# Shaping a minibinder for a metal-sensitive transcriptional regulator

The target is a metal-sensitive transcriptional regulator: MELDMSADELKSALNRLRRAQGQLAGVIRMIEEGRDCEDVVTQLAAVSRALDRAGFSIIATGLQQCMTSDDPEVRDSAQMRARLEKLFLSLA

The starting binder is: SSIEGRVKALLRVLLRQLEQTVADNDAQGVEDVLEDTKKIFSVLVKDPAFGVTEDELQQVKDSIKAVKNANGDPNVLRAALRTVRRLIRKVLN

Folding the sequences together gives this model.
Amino acid sequence: MELDMSADELKSALNRLRRAQGQLAGVIRMIEEGRDCEDVVTQLAAVSRALDRAGFSIIATGLQQCMTSDDPEVRDSAQMRARLEKLFLSLA
Amino acid sequence: SSIEGRVKALLRVLLRQLEQTVADNDAQGVEDVLEDTKKIFSVLVKDPAFGVTEDELQQVKDSIKAVKNANGDPNVLRAALRTVRRLIRKVLN
């Protein structure tokens, strides 16, 4: 399935990615400042989890779009199930 | 069906994310996960096979509002977790 979604529909995922980008910049600064490795790894792990959540938001948005589309072909149960399966496979 | 199993897998991911964000005291993360939960529940209420009611969707919406108004209060974050965990676990049964 192609995620043919507008920038407005993806705005939440973009905002989450931008927040994660800022967190990653913070990790880089910690390394440059010589912070303890344990602190750096802890913060880097938090960035990794934030990125996973941003990716998951795209899945949630795609599911909502597929299930609430006004397009009759999308609303057909069999076609909707096929689109959802493609979405899940692309993100597995 | 395979779709039902995959939806349940998504809900398990959401629950783990919610638990982690609450444990991290990450109010923005909690809000983000609750918004994703709302999106999923808004789909599920339209399919009787999942048994999600409009009232249960409203409880998710109310949890989002509480978290947005909480200024990071950990008690509000934990209350949202308790509510939404119960709702998700009902669907997973």
């Amino acid at each position: 399935m192609e995620l043919d979604m507008s920038a407005d529909e993806l705005k939440s995922a973009l905002n989450r990615l931008r927040r994660a980008q800022g967190q990653l910049a913070g990790v880089i600064r910690m390394i440059e400042e010589g912070r303890d490795c344990e602190d750096v790894v802890t913060q880097l792990a938090a960035v990794s989890r934030a990125l996973d959540r941003a990716g998951f938001s795209i899945i949630a948005t795609g599911l909502q779009q597929c299930m609430t589309s006004d397009d009759p072909e999308v609303r057909d149960s069999a076609q909707m199930r096929a689109r959802l399966e493609k979405l899940f496979l692309s993100l597995a | 069906s395979s779709i039902e199993g995959r939806v349940k897998a998504l809900l398990r991911v959401l629950l783990r994310q919610l638990e982690q964000t609450v444990a991290d005291n990450d109010a923005q993360g909690v809000e983000d996960v609750l918004e994703d939960t709302k999106k999923i529940f808004s789909v599920l209420v339209k399919d009787p096979a999942f048994g999600v009611t409009e009232d249960e969707l409203q409880q998710v919406k109310d949890s989002i509002k509480a978290v947005k108004n909480a200024n990071g209060d950990p008690n509000v974050l934990r209350a949202a977790l308790r509510t939404v965990r119960r709702l998700i676990r009902k669907v997973l049964n």

All structures and binding changes here come from computer predictions of each variant's interface, not from measurements.

## Along the binder's first helix

The first design swaps the binder's Ile3, which rests against the target's Arg81 and Leu84, for aspartate. Is I3D worth pursuing? Not for binding, which is predicted to stay about the same. Asp3 keeps Arg81 but loses Leu84, so that hydrophobic contact seems dispensable. The starting sequence remains the working design.

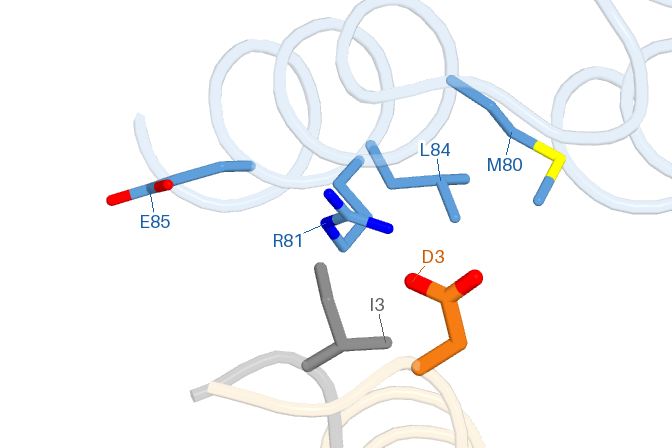
I3D beside the target's Arg81 and Leu84, with the old side chain gray, the new one orange and target residues blue. These views use one predicted model apiece and draw its polar contacts as dashes; only those that persist from model to model count as bonds in the text.

The binder's Gln17 lies against the target's Arg53. What would you expect from Q17Y? Expect stronger binding, probably. Tyr17 keeps Arg53 and adds the target's Asp52 and Phe56. The ring's broader coverage may outweigh a hydrogen bond lost between binder Ser42 and target Gln64. Q17Y joins the working design.

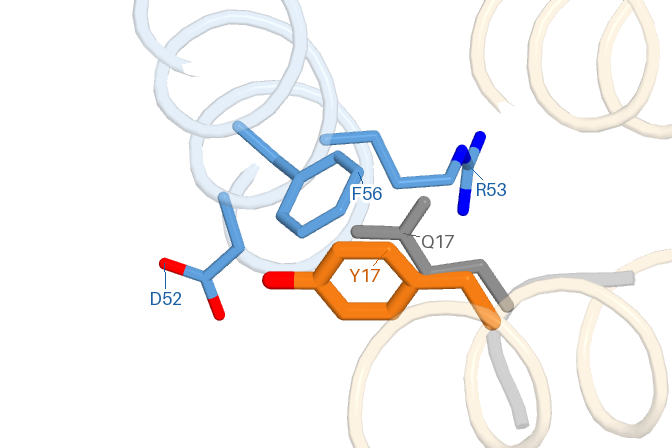
Q17Y with the target's Asp52, Arg53 and Phe56.

The binder's Leu14 also touches target Phe56. Does the L14F variant bind more tightly than the working design? No, it is predicted to bind far less tightly. Phe14 still meets Phe56, but binder Leu10 loses it, and binder Tyr17 and Thr21 leave target Arg53. A second ring near Tyr17 may crowd this patch, and Leu14 stays.

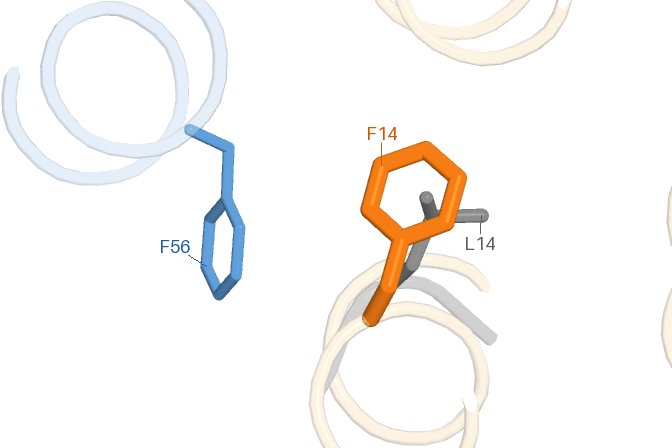
L14F beside the target's Phe56.

## Facing the target's Arg16 and Arg19

The binder's Asp32, on its second helix, forms salt bridges with both arginines, and also lies against Arg16 with a backbone hydrogen bond. Does D32G make this a weaker binder? Yes, far weaker in the prediction. Glycine only grazes Arg16, and binder Gln28 loses Arg19. A new hydrogen bond from binder Asp36 to target Ser57 apparently cannot replace the charge pairing.

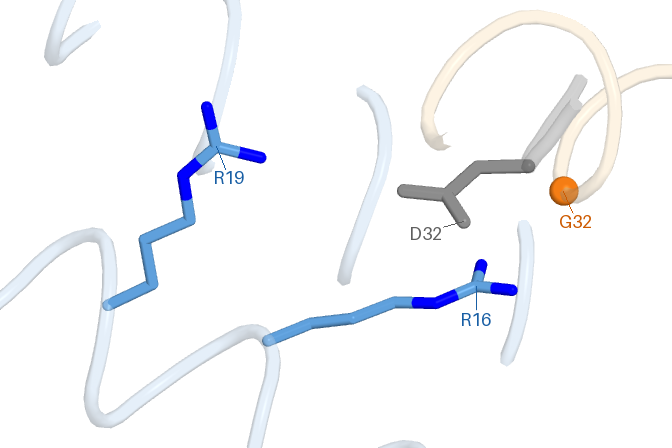
D32G with the target's Arg16 and Arg19.

Glutamine offers the same arginines a polar but neutral partner in place of binder Asp32. Is it true that D32Q would leave binding unaffected? No, predicted binding drops steeply. The binder cannot be placed reliably, so its new contacts are unknown. Both swaps remove a negative charge, which suggests that the charge matters. Asp32 stays.

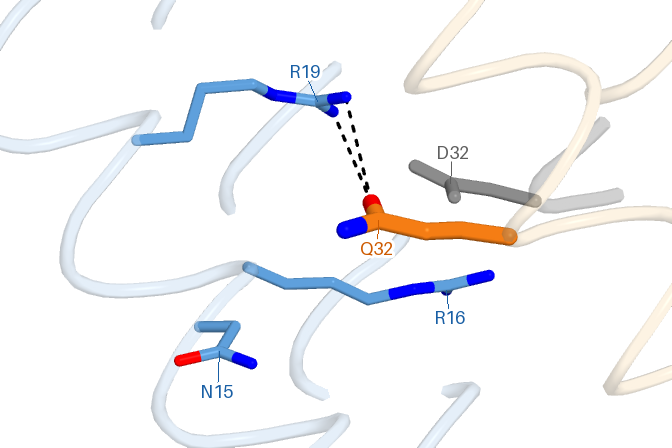
D32Q with the target's Asn15, Arg16 and Arg19.

## Around the target's Phe88 and Gln64

The binder's Arg6 leans on target Phe88. Is R6L worth pursuing? Yes, it is predicted to bind better. Leu6 sits against target Glu85, while binder Ala9 and Val13 take up Phe88. Some contacts lapse, including binder Ile3 with target Leu84 and binder Tyr17 with target Asp52. A shorter, nonpolar side chain may let the helix settle around Phe88. R6L is carried forward.

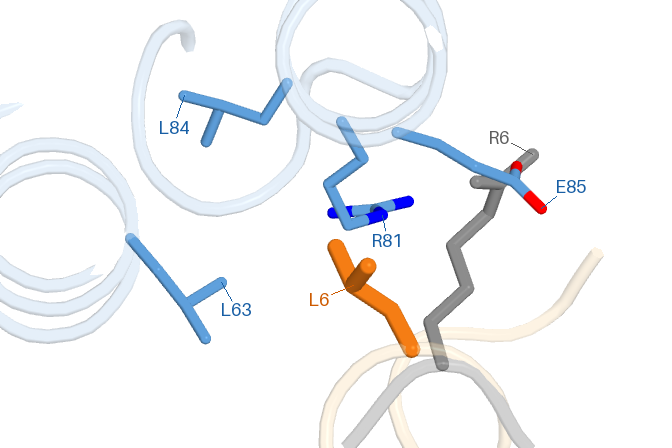
R6L, with the old binder laid onto the new pose, near the target's Leu63, Arg81, Leu84 and Glu85.

The binder's Lys39 hydrogen-bonds to target Thr61 and touches target Gln64. What would you expect from K39Y? Expect much weaker binding. Tyr39 touches both residues and moves the hydrogen bond to Gln64, which hardly explains so large a drop. Lys39 stays.

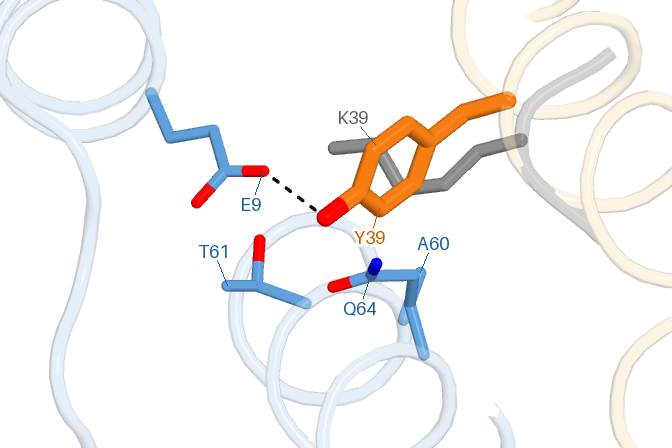
K39Y with the target's Ala60, Thr61 and Gln64.

The binder's Ala9 presents its methyl group to target Phe88. Does the A9Y variant bind more tightly than the working design? No, less tightly, as modelled. Tyr9 still meets Phe88, but the distant salt bridge from binder Asp32 to target Arg16 disappears. The bulky ring may shift the whole binder, and the swap is dropped.

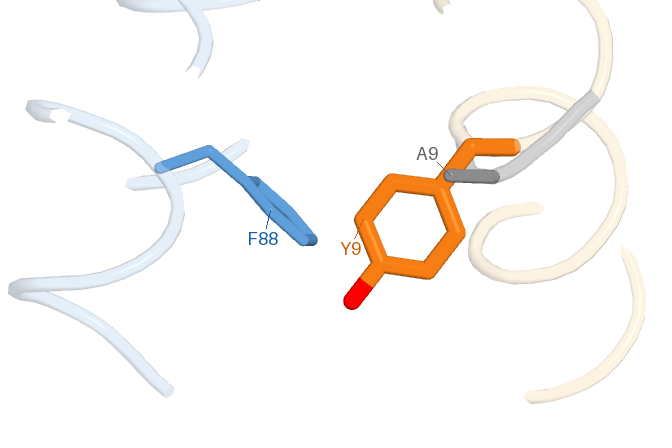
A9Y beside the target's Phe88.

Does A9G, which removes that same methyl group, make this a weaker binder? No, predicted binding is about unchanged. Gly9 scarcely reaches target Phe88, while binder Lys39 picks up target Ala60. This position seems to tolerate a gap better than extra bulk. The working design keeps Ala9.

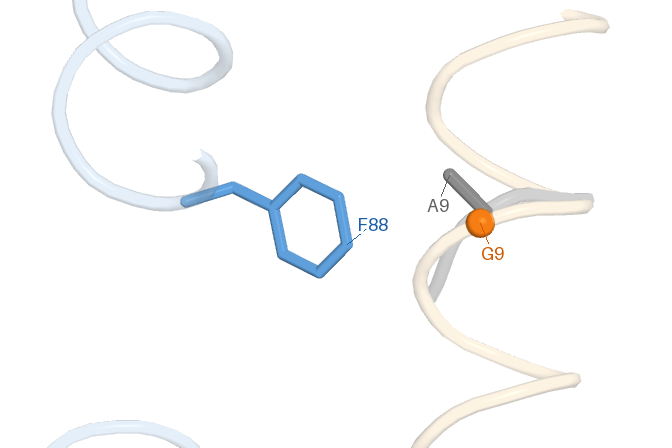
A9G beside the target's Phe88.

## Beside the target's Leu63 and Met67

The binder's Val43 rests on the target's Gln64 and Met67. Is it true that V43A would leave binding unaffected? No, predicted binding rises. Ala43 keeps both partners, and binder Lys39 gains contact with target Thr61 and a backbone hydrogen bond to Gln64. Binder Leu10 trades target Leu63 for Ala60, while binder Leu14 leaves target Phe56. Alanine, small and well suited to helices, may allow a closer fit. V43A joins the working design.

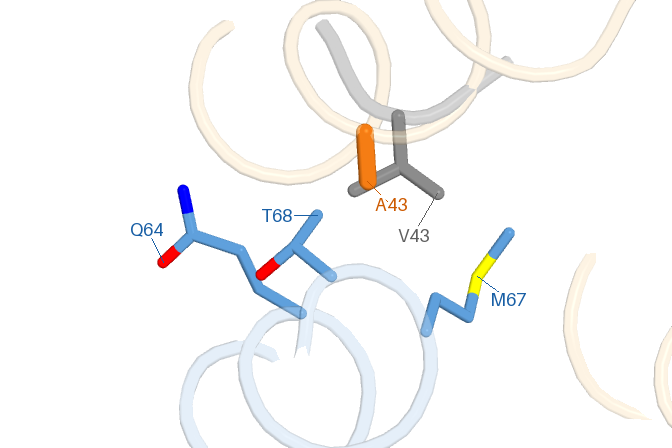
V43A with the target's Gln64, Met67 and Thr68.

The binder's Ile3 now touches the target's Leu63, Met67 and Arg81. Is I3Q worth pursuing? Not for binding, as the prediction hardly moves. Gln3 keeps Met67 and Arg81 but loses Leu63, again suggesting a tolerant position. Ile3 stays.

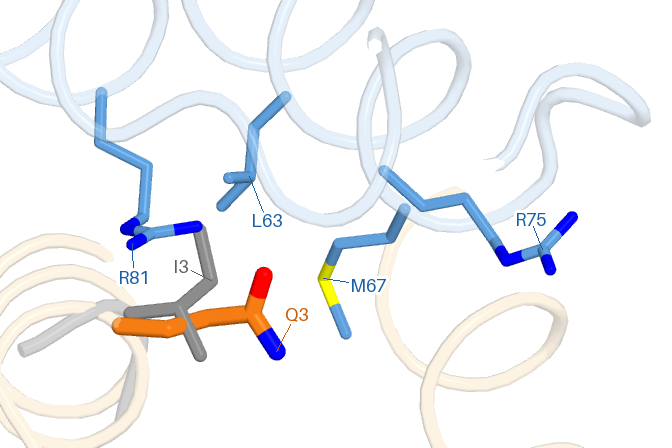
I3Q with the target's Leu63, Met67 and Arg81.

The binder's Ile40 contacts the target's Ala60 and Leu63. What would you expect from I40V? Expect roughly unchanged binding. The shorter Val40 keeps only Leu63, and binder Lys39 loses its backbone hydrogen bond to target Gln64. New contacts from binder Tyr17 to target Asp52 and binder Lys46 to target Thr68 may compensate. Ile40 stays.

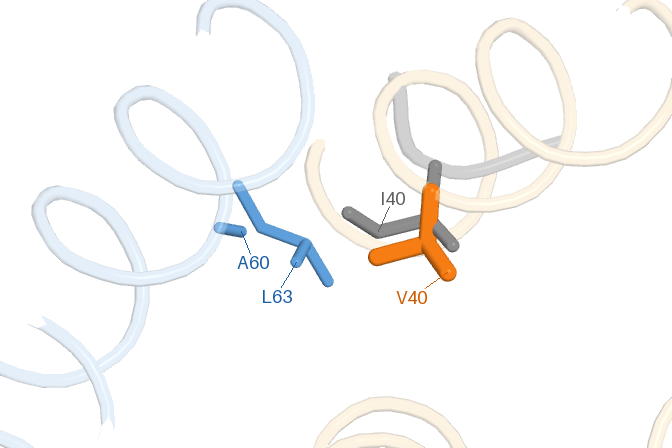
I40V with the target's Ala60 and Leu63.

## Around the target's Arg53 and Phe56

The binder's Tyr17 spans both of these residues. Does the Y17I variant bind more tightly than the working design? No, it is predicted to bind less tightly. Ile17 reaches only Arg53, binder Thr21 loses that arginine, and binder Gln20 and Asp24 lose target Arg49, breaking a salt bridge. Isoleucine branches near the backbone and has no polar tip, which may suit this charged patch poorly. The swap is dropped.

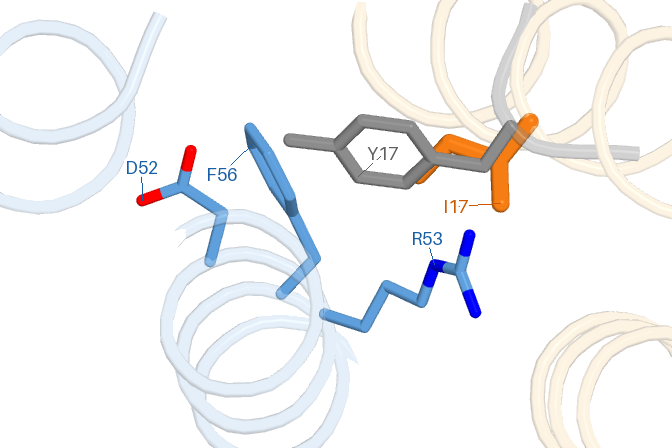
Y17I with the target's Asp52, Arg53 and Phe56.

The binder's Thr21 also rests on target Arg53. Does T21V make this a weaker binder? No, computed binding is much the same. The similarly shaped Val21 keeps Arg53, so the hydroxyl seems unnecessary. Binder Tyr17 gains target Asp52, while binder Gln20 loses target Arg49. Thr21 stays.

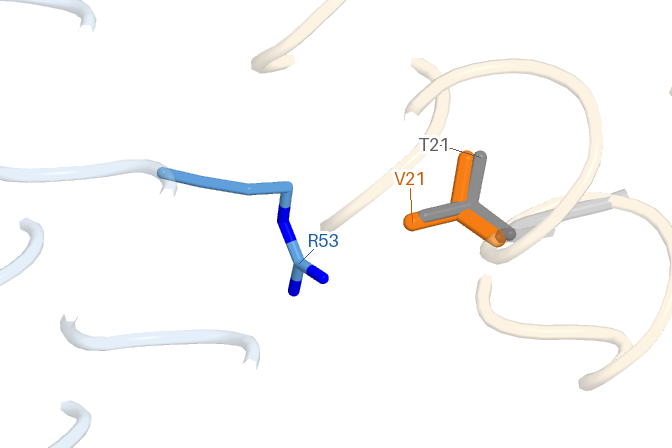
T21V beside the target's Arg53.

The next design combines L14F and Y17Q. Binder Leu14 now has no steady target contact, while binder Tyr17 touches the target's Arg53 and Phe56. Is it true that the pair would leave binding unaffected? No, predicted binding rises. Phe14 reaches target Ala60, Gln17 keeps only Arg53, and binder Leu44 loses target Met67.

Earlier predictions favor tyrosine over glutamine beside Leu14, yet strongly disfavor Phe14 beside Tyr17. These positions lie one helical turn apart and may have room for only one ring. Neither swap can take the credit alone, and R6L and V43A have also changed the surroundings since then. Both swaps enter the working design.

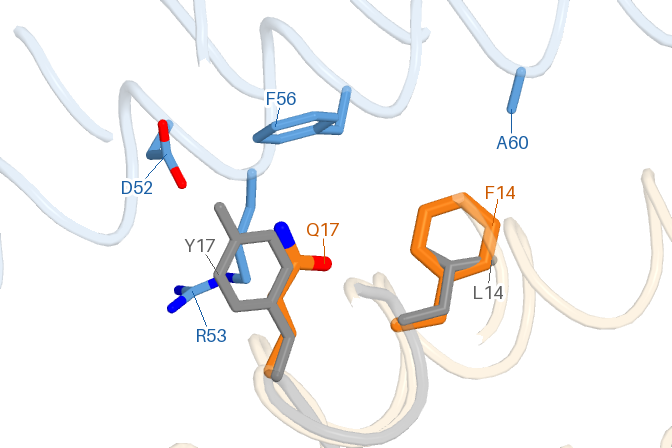
L14F and Y17Q with the target's Asp52, Arg53, Phe56 and Ala60.

## At the binder's amino terminus

The binder's Ser2 only brushes the target's Arg81 and Glu85. Is S2D worth pursuing? Not for binding, which is predicted to be essentially unchanged. Asp2 merely skims Arg81, probably too loosely for useful charge pairing. Ser2 stays.

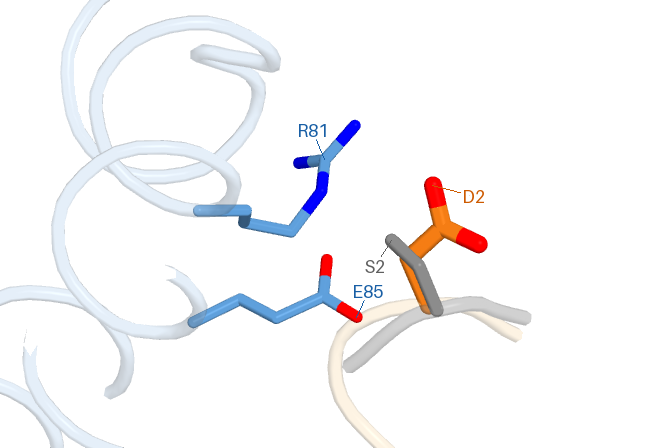
S2D with the target's Arg81 and Glu85.

## The whole interface

The best design overall carries R6L, L14F and V43A, with Gln17 restored, and is predicted to bind far better than the start: SSIEGLVKALLRVFLRQLEQTVADNDAQGVEDVLEDTKKIFSALVKDPAFGVTEDELQQVKDSIKAVKNANGDPNVLRAALRTVRRLIRKVLN

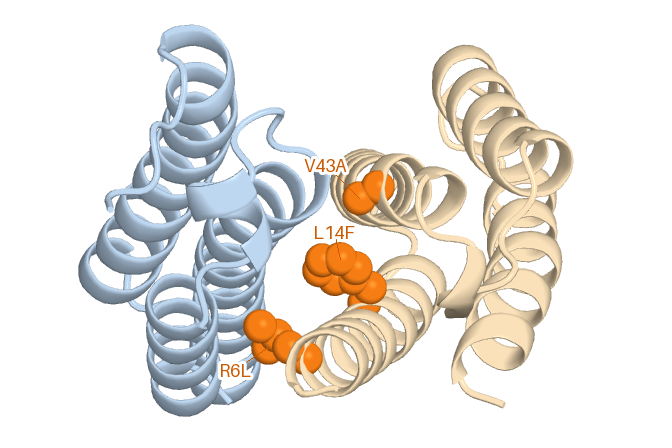
The final complex, with the target pale blue, the binder pale orange and side chains that differ from the start as orange spheres.

The predictions favor acidic residues opposite this target's arginines. Binder Asp32, facing target Arg16 and Arg19, has the clearest support, since both neutral replacements fare far worse. Binder Asp24, Asp26 and Asp36 form modelled salt bridges with target Arg49, Arg53 and Arg16 respectively, though no swap tests them.

They also favor a nonpolar face, built from binder Leu6, Leu10, Val13, Phe14 and Ile40, over the target's Phe56, Ala60, Leu63 and Phe88. Around it, the binder does well with small side chains at 9 and 43, lysine at 39, and one aromatic ring between positions 14 and 17. Positions 2, 3, 21 and 40 tolerate the swaps tried.

The predictions argue against removing the binder's charge at 32, placing tyrosine at 9 or 39, using isoleucine at 17, or pairing Phe14 with Tyr17.